The target is the putative septation protein SpoVG from Clostridia.

Target sequence: MQITDIKIRKVFDEGPMRAVVSITFDNQFAVHDIKVIYANERYFIVMPSRKNPDGTYRDIAHPINAEFRAALQDAVMAKYHEESEKAEPAPATI

Starting binder: SMEERILASLEERLSKLLVIYKKAAKRIAAMMEGDPQDMNHFLELYDELRSIKKKIDFYRKLLQ

The two are predicted to dock like this:
């Protein structure tokens, strides 16, 4: 299973949610609503989840092993920072 | 006035919520693999914090 596209759908300027992301696997399957979170000086991703009737949450889609979870996070973060550099002429112009 | 009391109450609630929010932020940042309960609890705390800040901004402008 290979990551074949990563699209930054929205970017946020403040708060812990910094982006909403879609990932396409093998040019065939897409997962939406993956979030880039910044909290306590760390970036990480959160998989899409839904709230059960009992008030608990369950991930709709998630990596099932640590190796793929790390690869997924690294790929999303690389894309996010790449897009942020394009949106940040700011180190020179701010 | 009623508006001043509402503003003071909102400011007190914001102060308390910020403490809880910062603790939750440290908790989720220390995790290698996030529990969806902890992640969503953190995001819900932020939503509440933002809602309170918007109400505070409204009453501050109203009382200018």
């Amino acid at each position: 299973m290979q990551i074949t596209d990563i699209k930054i759908r929205k970017v946020f300027d403040e708060g812990p949610m910094r982006a909403v992301v879609s990932i396409t696997f093998d040019n065939q399957f897409a997962v939406h609503d993956i979030k880039v979170i910044y909290a306590n000086e760390r970036y990480f991703i959160v998989m899409p989840s839904r709230k059960n009737p009992d008030g608990t949450y369950r991930d709709i889609a998630h990596p099932i092993n640590a190796e793929f979870r790390a690869a997924l996070q690294d790929a999303v973060m690389a894309k996010y920072h790449e897009e942020s550099e394009k949106a940040e002429p700011a180190p020179a112009t701010i | 006035s009623m508006e001043e009391r509402i503003l003071a109450s909102l400011e007190e609630r914001l102060s308390k919520l910020l403490v809880i929010y910062k603790k939750a932020a440290k908790r989720i940042a220390a995790m290698m693999e996030g529990d969806p309960q902890d992640m969503n609890h953190f995001l819900e705390l932020y939503d509440e914090l933002r809602s309170i800040k918007k109400k505070i901004d409204f009453y501050r402008k109203l009382l200018q």

No experiment stands behind the structures or binding outcomes described here; all are computed predictions.

## Ala25 to Leu, Tyr46 to Arg

Compare a mutant carrying Ala25 to Leu and Tyr46 to Arg with the starting binder: which binds more tightly?

Result: The starting binder, by a wide predicted margin, so it is the running best. Its Tyr46 rests against target Gly15 and Pro16, while its Ala25 only grazes target Ala39 and Asn40. The mutant cannot be placed reliably on the target. Aromatic rings stack well on proline, so losing the tyrosine may be the cost, but the swaps are not separated.

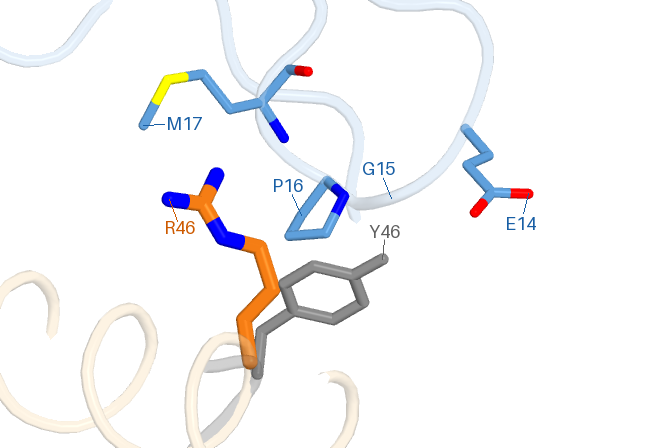
Tyr46 to Arg, overlaid on the earlier pose near target Gly15 and Pro16, with the old side chain gray, the new one orange and target residues blue. In every panel, a dashed line is a polar contact in that particular model; the description keeps to bonds found in a majority of the models.

## Glu33 to Gly

Suppose Glu33 to Gly is introduced into the binder. What happens to binding?

Result: It is predicted to improve greatly, and this mutant becomes the running best. In the binder's loop, Glu33 only brushes target Arg69; glycine lightly touches that residue and target Phe44 and Val46. Binder Met32 now packs against Phe44 in place of binder Met39, and binder Pro36 loses target Asp59. Glycine allows backbone angles that other residues resist, so it may let the loop settle more comfortably.

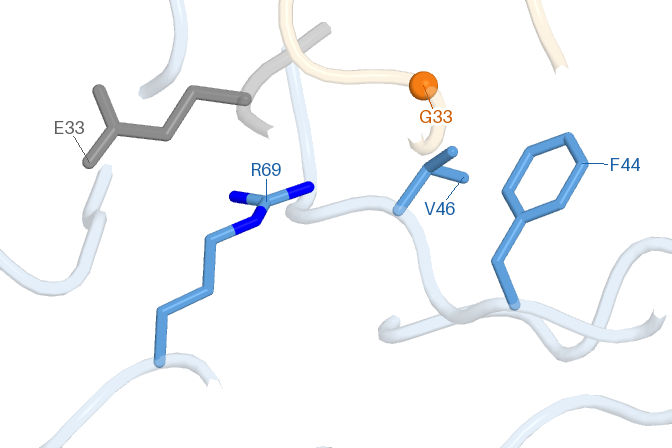
Glu33 to Gly near target Phe44, Val46 and Arg69, with the old binder overlaid on the new pose.

## Tyr46 to Ile, Arg50 to His

Do Tyr46 to Ile and Arg50 to His make the binder bind better?

Result: No, predicted binding falls sharply, and neither swap is kept. On the binder's second helix, Tyr46 covers target Gly15 and Pro16, and Arg50 forms a salt bridge with target Glu14. No trustworthy bound arrangement emerges for the mutant. Isoleucine lacks a flat ring, and histidine is shorter than arginine and mostly uncharged, so either could loosen the hold on this target loop.

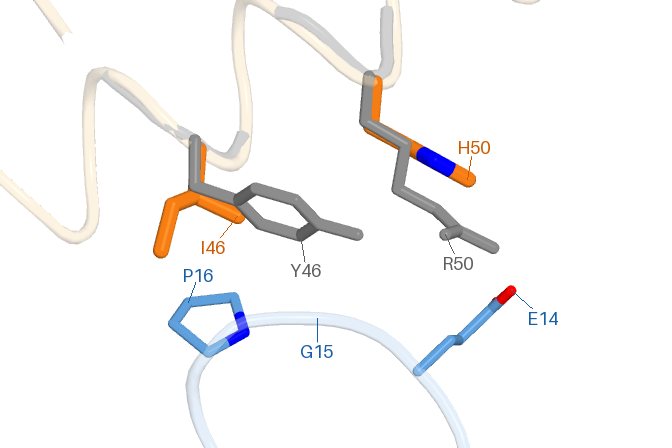
Tyr46 to Ile and Arg50 to His, overlaid on the earlier pose beside target Glu14, Gly15 and Pro16.

## Tyr21 to Val, Ile28 to Leu

Which binds more tightly, the running best or a mutant with Tyr21 to Val and Ile28 to Leu?

Result: The running best is computed to be far tighter, and it stays. On the binder's first helix, Tyr21 skims target Pro16, whereas valine makes no lasting contact. Binder Ile28 packs against target Ala39 and Phe44; leucine keeps only Phe44, although binder Ala29 gains target Asn40. The loss could reflect leucine's different shape, the missing ring, or both.

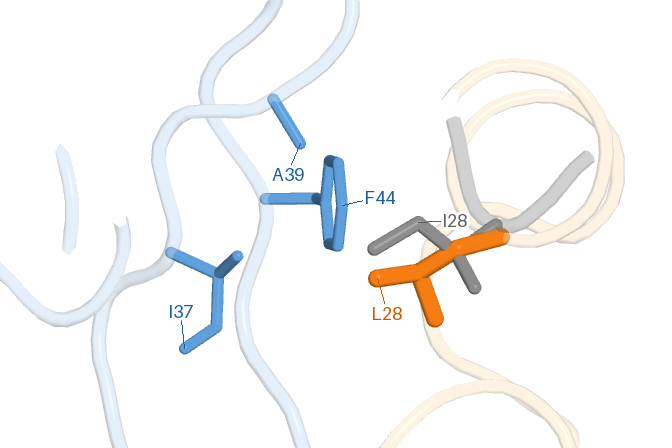
Ile28 to Leu beside target Ile37, Ala39 and Phe44.

## Gly34 to Asp

Suppose the binder takes Gly34 to Asp. How does binding respond?

Result: Little change is predicted, and the swap is left behind. Glycine and aspartate at this loop position both make only glancing contact with target Arg69. An acid near an arginine might suggest a salt bridge, but none appears in the model.

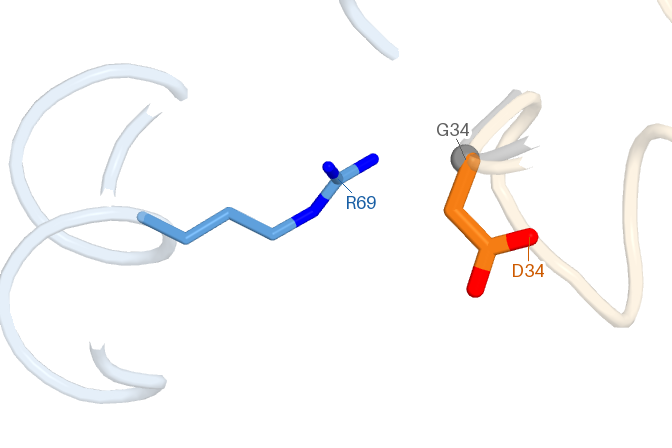
Gly34 to Asp near target Arg69.

## Gln37 to Thr

Does Gln37 to Thr strengthen binding?

Result: Yes, predicted binding goes up, and Thr37 joins Gly33 in the running best. Early in the binder's second helix, Gln37 packs against target Thr56 and Tyr57 and hydrogen-bonds to the Tyr57 backbone. Threonine gives up the packing on Tyr57 but keeps the rest. Binder Pro36 also regains target Asp59, and binder Leu43 meets target Pro16, suggesting that the shorter side chain lets the helix seat better.

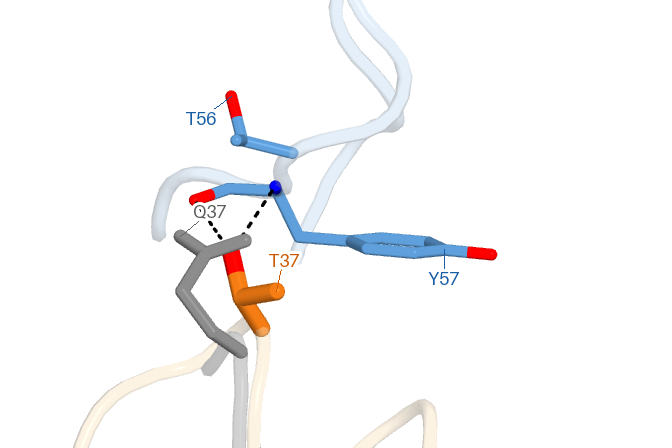
Gln37 to Thr beside target Thr56 and Tyr57.

## Met32 to Pro

Compare the Met32 to Pro mutant with the running best: which holds the target more tightly?

Result: The running best keeps its place, with a large predicted lead. Both residues lie against target Phe44, but in the mutant binder Ala29 loses target Ala39, and binder Glu44 loses its hydrogen bond to target Tyr57. Proline restricts the backbone and lacks an amide hydrogen, so it may distort the loop and shift the helices on either side.

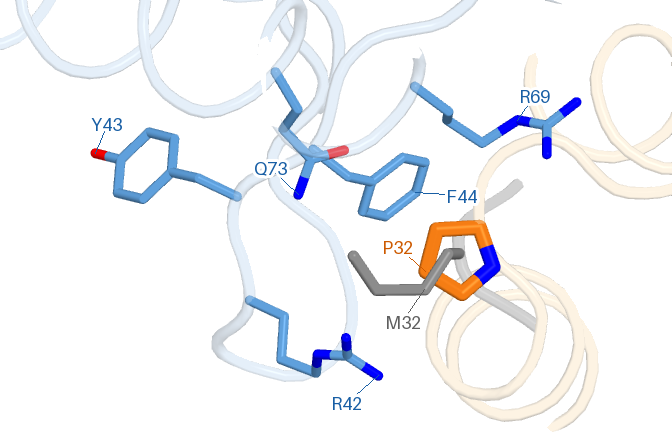
Met32 to Pro near target Arg42, Phe44 and Arg69.

## Gly33 to Tyr

If Gly33 to Tyr goes into the binder, what happens to binding?

Result: It is expected to weaken greatly, so glycine stays. Tyrosine trades light contact with target Phe44 and Val46 for packing against target Arg69. Meanwhile binder Met32 comes off Phe44, and binder Ala29 off target Ala39. A bulky residue here seems to make its own contact at the expense of its neighbours' fit.

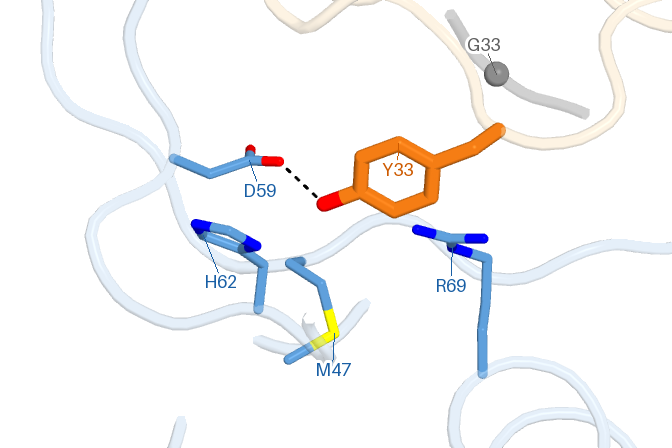
Gly33 to Tyr near target Met47, His62 and Arg69, with the old binder overlaid on the new pose.

## Asn40 to Tyr

Does the binder swap Asn40 to Tyr improve binding?

Result: No, modelled binding is weaker, and the swap is dropped. Binder Asn40 hydrogen-bonds to target Ser49 and rests against target Tyr57. Tyrosine packs against target Val46, Ser49 and Tyr57, and hydrogen-bonds to target Lys35 and the backbone of target Met47. These richer contacts do not explain the decline; perhaps fitting the ring carries a cost in strain or buried polar groups.

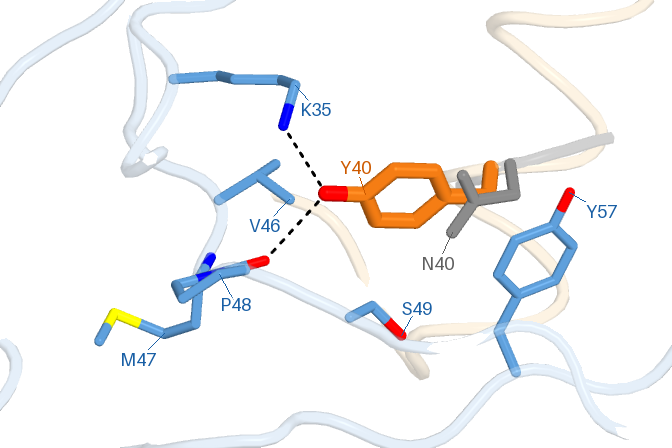
Asn40 to Tyr among target Lys35, Val46, Met47, Ser49 and Tyr57.

## Ala25 to Met

Set the Ala25 to Met mutant beside the running best: which binds more tightly?

Result: Neither; they are predicted to be equivalent, and alanine stays. Methionine packs against target Ala39 and Asn40, which alanine hardly reaches. Binder Ala29 gains target Asn40 but stops packing against target Arg42, and binder Lys26 loses target Asn40, so the changes may cancel. This tolerance for size points to Tyr46 to Arg as the likelier problem in the first mutant.

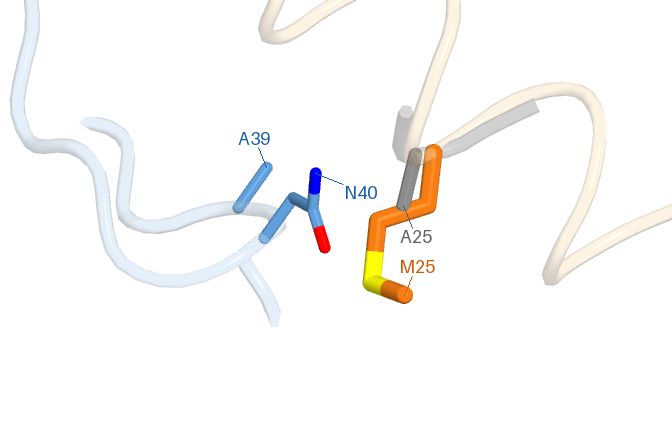
Ala25 to Met beside target Ala39 and Asn40.

## Leu17 to Gly, Ile28 to Val

Do Leu17 to Gly and Ile28 to Val together give tighter binding?

Result: Yes, computed binding improves, and both enter the running best. Binder position 17 has no persistent target contact before or after. Binder Ile28 presses against target Phe44, whereas valine only brushes target Ala39 and Phe44, and binder Ala29 stops packing against target Ala39 and Arg42. Thinner contacts offer no clear reason for the gain, and neither swap can be credited alone.

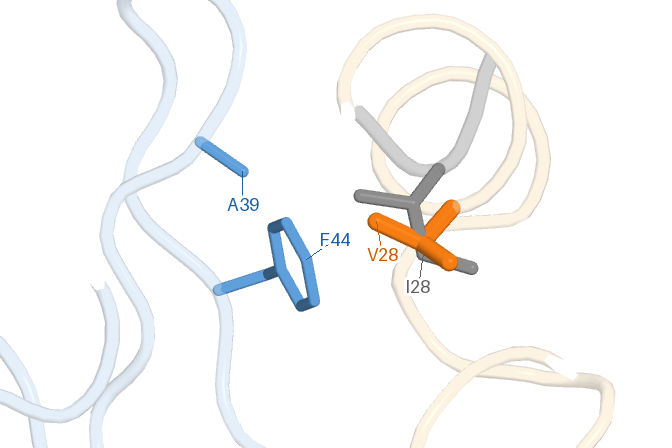
Ile28 to Val beside target Ala39 and Phe44.

## Ala29 to Tyr, Gly33 to Ile

Suppose Ala29 to Tyr and Gly33 to Ile arrive together. What becomes of binding?

Result: It is predicted to weaken severely, and both are discarded. Binder Ala29 makes a backbone hydrogen bond to target Arg42; tyrosine instead packs against Arg42 and target Phe44. Binder Ile33 leans on target Arg69, where glycine skims Phe44 and target Val46. Binder Val28 and Leu43 also gain packing, on target Phe44 and Ile37 respectively. The echo of Gly33 to Tyr makes bulk at 33 a plausible cause, though Tyr29 may contribute.

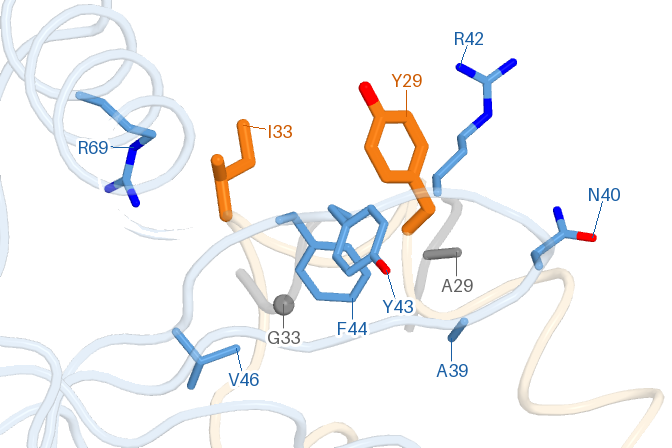
Ala29 to Tyr and Gly33 to Ile near target Arg42, Phe44 and Arg69.

## Phe42 to Tyr, Glu44 to Asp

Is binding any better with Phe42 to Tyr and Glu44 to Asp?

Result: No, predicted binding stays about the same, as does the running best. Either ring at binder position 42 sits against target Pro16 and Ala39. The shorter Asp44 loses the hydrogen bond to target Tyr57, while binder Tyr21 gains one to the backbone of target Ala92. The lost bond may be minor, or it may be compensated.

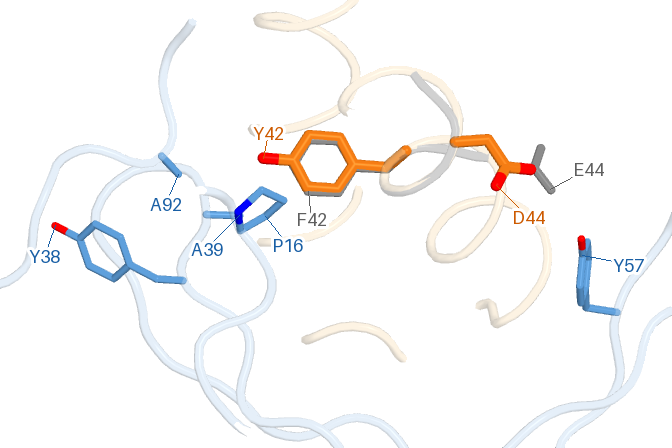
Phe42 to Tyr and Glu44 to Asp with target Pro16, Ala39, Tyr57 and Ala92.

## Met32 to Lys, Met39 to Ala

Compare a mutant bearing Met32 to Lys and Met39 to Ala with the running best: which is tighter?

Result: Neither has a predicted edge, so both methionines remain. Binder Lys32 exchanges packing against target Phe44 for a backbone hydrogen bond to target Arg69. Binder Met39 spans target Ile37, Phe44 and Val46, while alanine reaches only Val46, and binder Ala29 loses its bond to target Arg42. Gains elsewhere may offset this: binder Val28 meets Phe44, and binder His41 packs against target Tyr57 and hydrogen-bonds to the backbone of target Gly55.

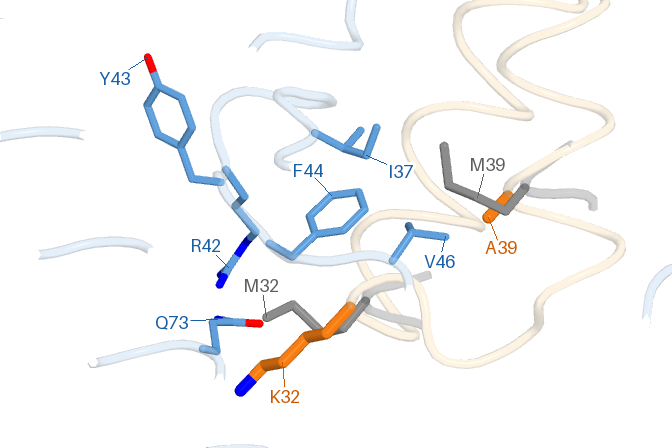
Met32 to Lys and Met39 to Ala near target Ile37, Phe44 and Val46.

## Met32 to Gly, Lys55 to Glu

What happens to binding if Met32 to Gly and Lys55 to Glu are introduced?

Result: Little change is expected, and neither is carried forward. Glycine replaces methionine's packing against target Phe44 with faint contacts to target Arg42, Phe44 and Ile45. Binder Val28 and Ala29 pick up packing on Phe44 and Arg42 respectively, and binder position 55 makes no stable target contact with either charge. The methionine looks dispensable, which suggests that proline's earlier penalty comes from its backbone.

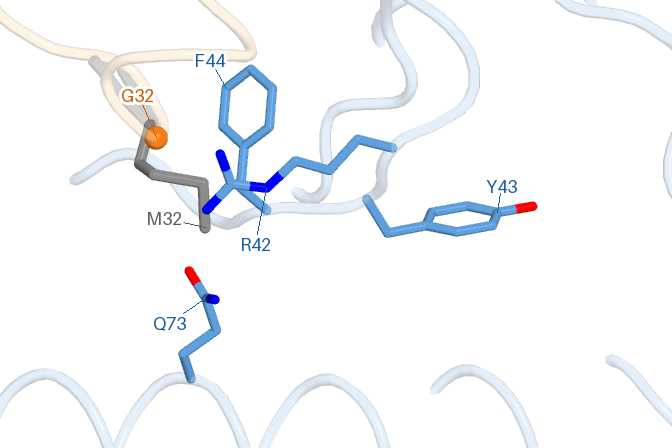
Met32 to Gly near target Arg42, Tyr43 and Phe44.

## Thr37 to Gly, Arg50 to Trp

Do Thr37 to Gly and Arg50 to Trp help the binder hold the target?

Result: No, modelled binding is far weaker, and the running best stands. Binder Gly37 loses the packing against target Thr56 and the hydrogen bond to the backbone of target Tyr57, and binder Pro36 leaves target Asp59. Binder Trp50 lies against target Glu14 and Ile94 but cannot replace arginine's salt bridge to Glu14. Polar anchors disappear at both sites, and either loss could be responsible.

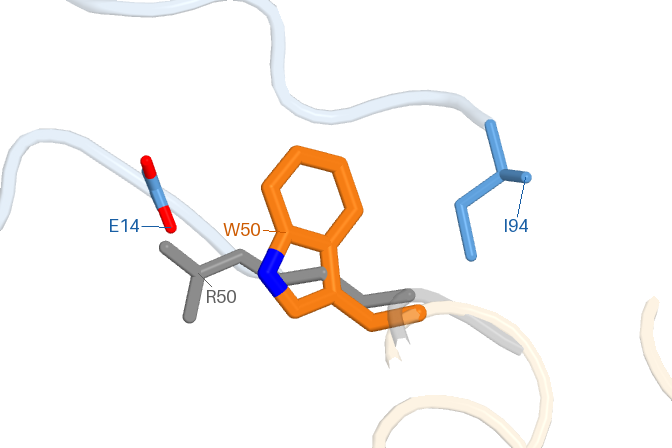
Arg50 to Trp near target Glu14 and Ile94, with the old binder overlaid on the new pose.

## Asn40 to Val

Which binds more tightly, the running best or its Asn40 to Val mutant?

Result: Neither; the predictions are about level, and asparagine stays. Valine keeps the packing against target Tyr57 but loses the hydrogen bond to target Ser49, and binder Glu44 loses its bond to Tyr57. Given tyrosine's poorer showing, compact size may matter more here than hydrogen bonding.

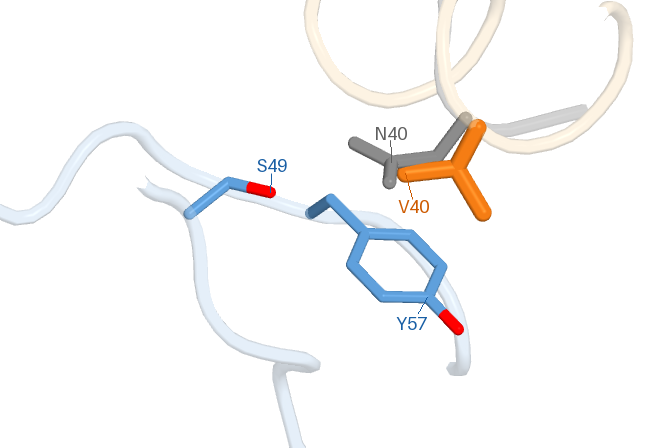
Asn40 to Val beside target Ser49 and Tyr57.

## What SpoVG wants from a binder

The best design overall carries Leu17 to Gly, Ile28 to Val, Glu33 to Gly and Gln37 to Thr. It is predicted to bind far better than the start, with a confidently modelled interface.

Its sequence: SMEERILASLEERLSKGLVIYKKAAKRVAAMMGGDPTDMNHFLELYDELRSIKKKIDFYRKLLQ

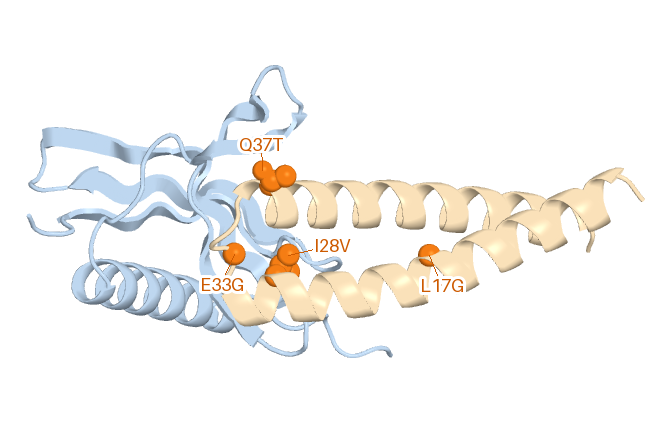
The final complex, with the target pale blue, the binder pale orange and the side chains that differ from the start as orange spheres.

The binder's second helix carries most of the modelled interface. At its start, the predictions favor threonine at 37, bonded to the backbone of target Tyr57, with Pro36 packed alongside and a compact residue at 40. Farther along, they favor keeping an aromatic ring at 42 and tyrosine at 46 against target Pro16, and arginine at 50 opposite target Glu14, although that evidence comes from paired swaps.

In the binder's loop, the clearest predicted preference is glycine at 33. Binder Met32 and Met39 cover the hydrophobic patch around target Phe44 but appear replaceable when neighbours compensate. On the first helix, the favored design has small residues at 28 and 29, with Lys26 against target Asn40.

The predictions argue against proline at binder position 32, glutamate or bulk at 33, and tyrosine at 40. They favor an unhindered loop and well-placed anchors over larger side chains that simply touch more of the target.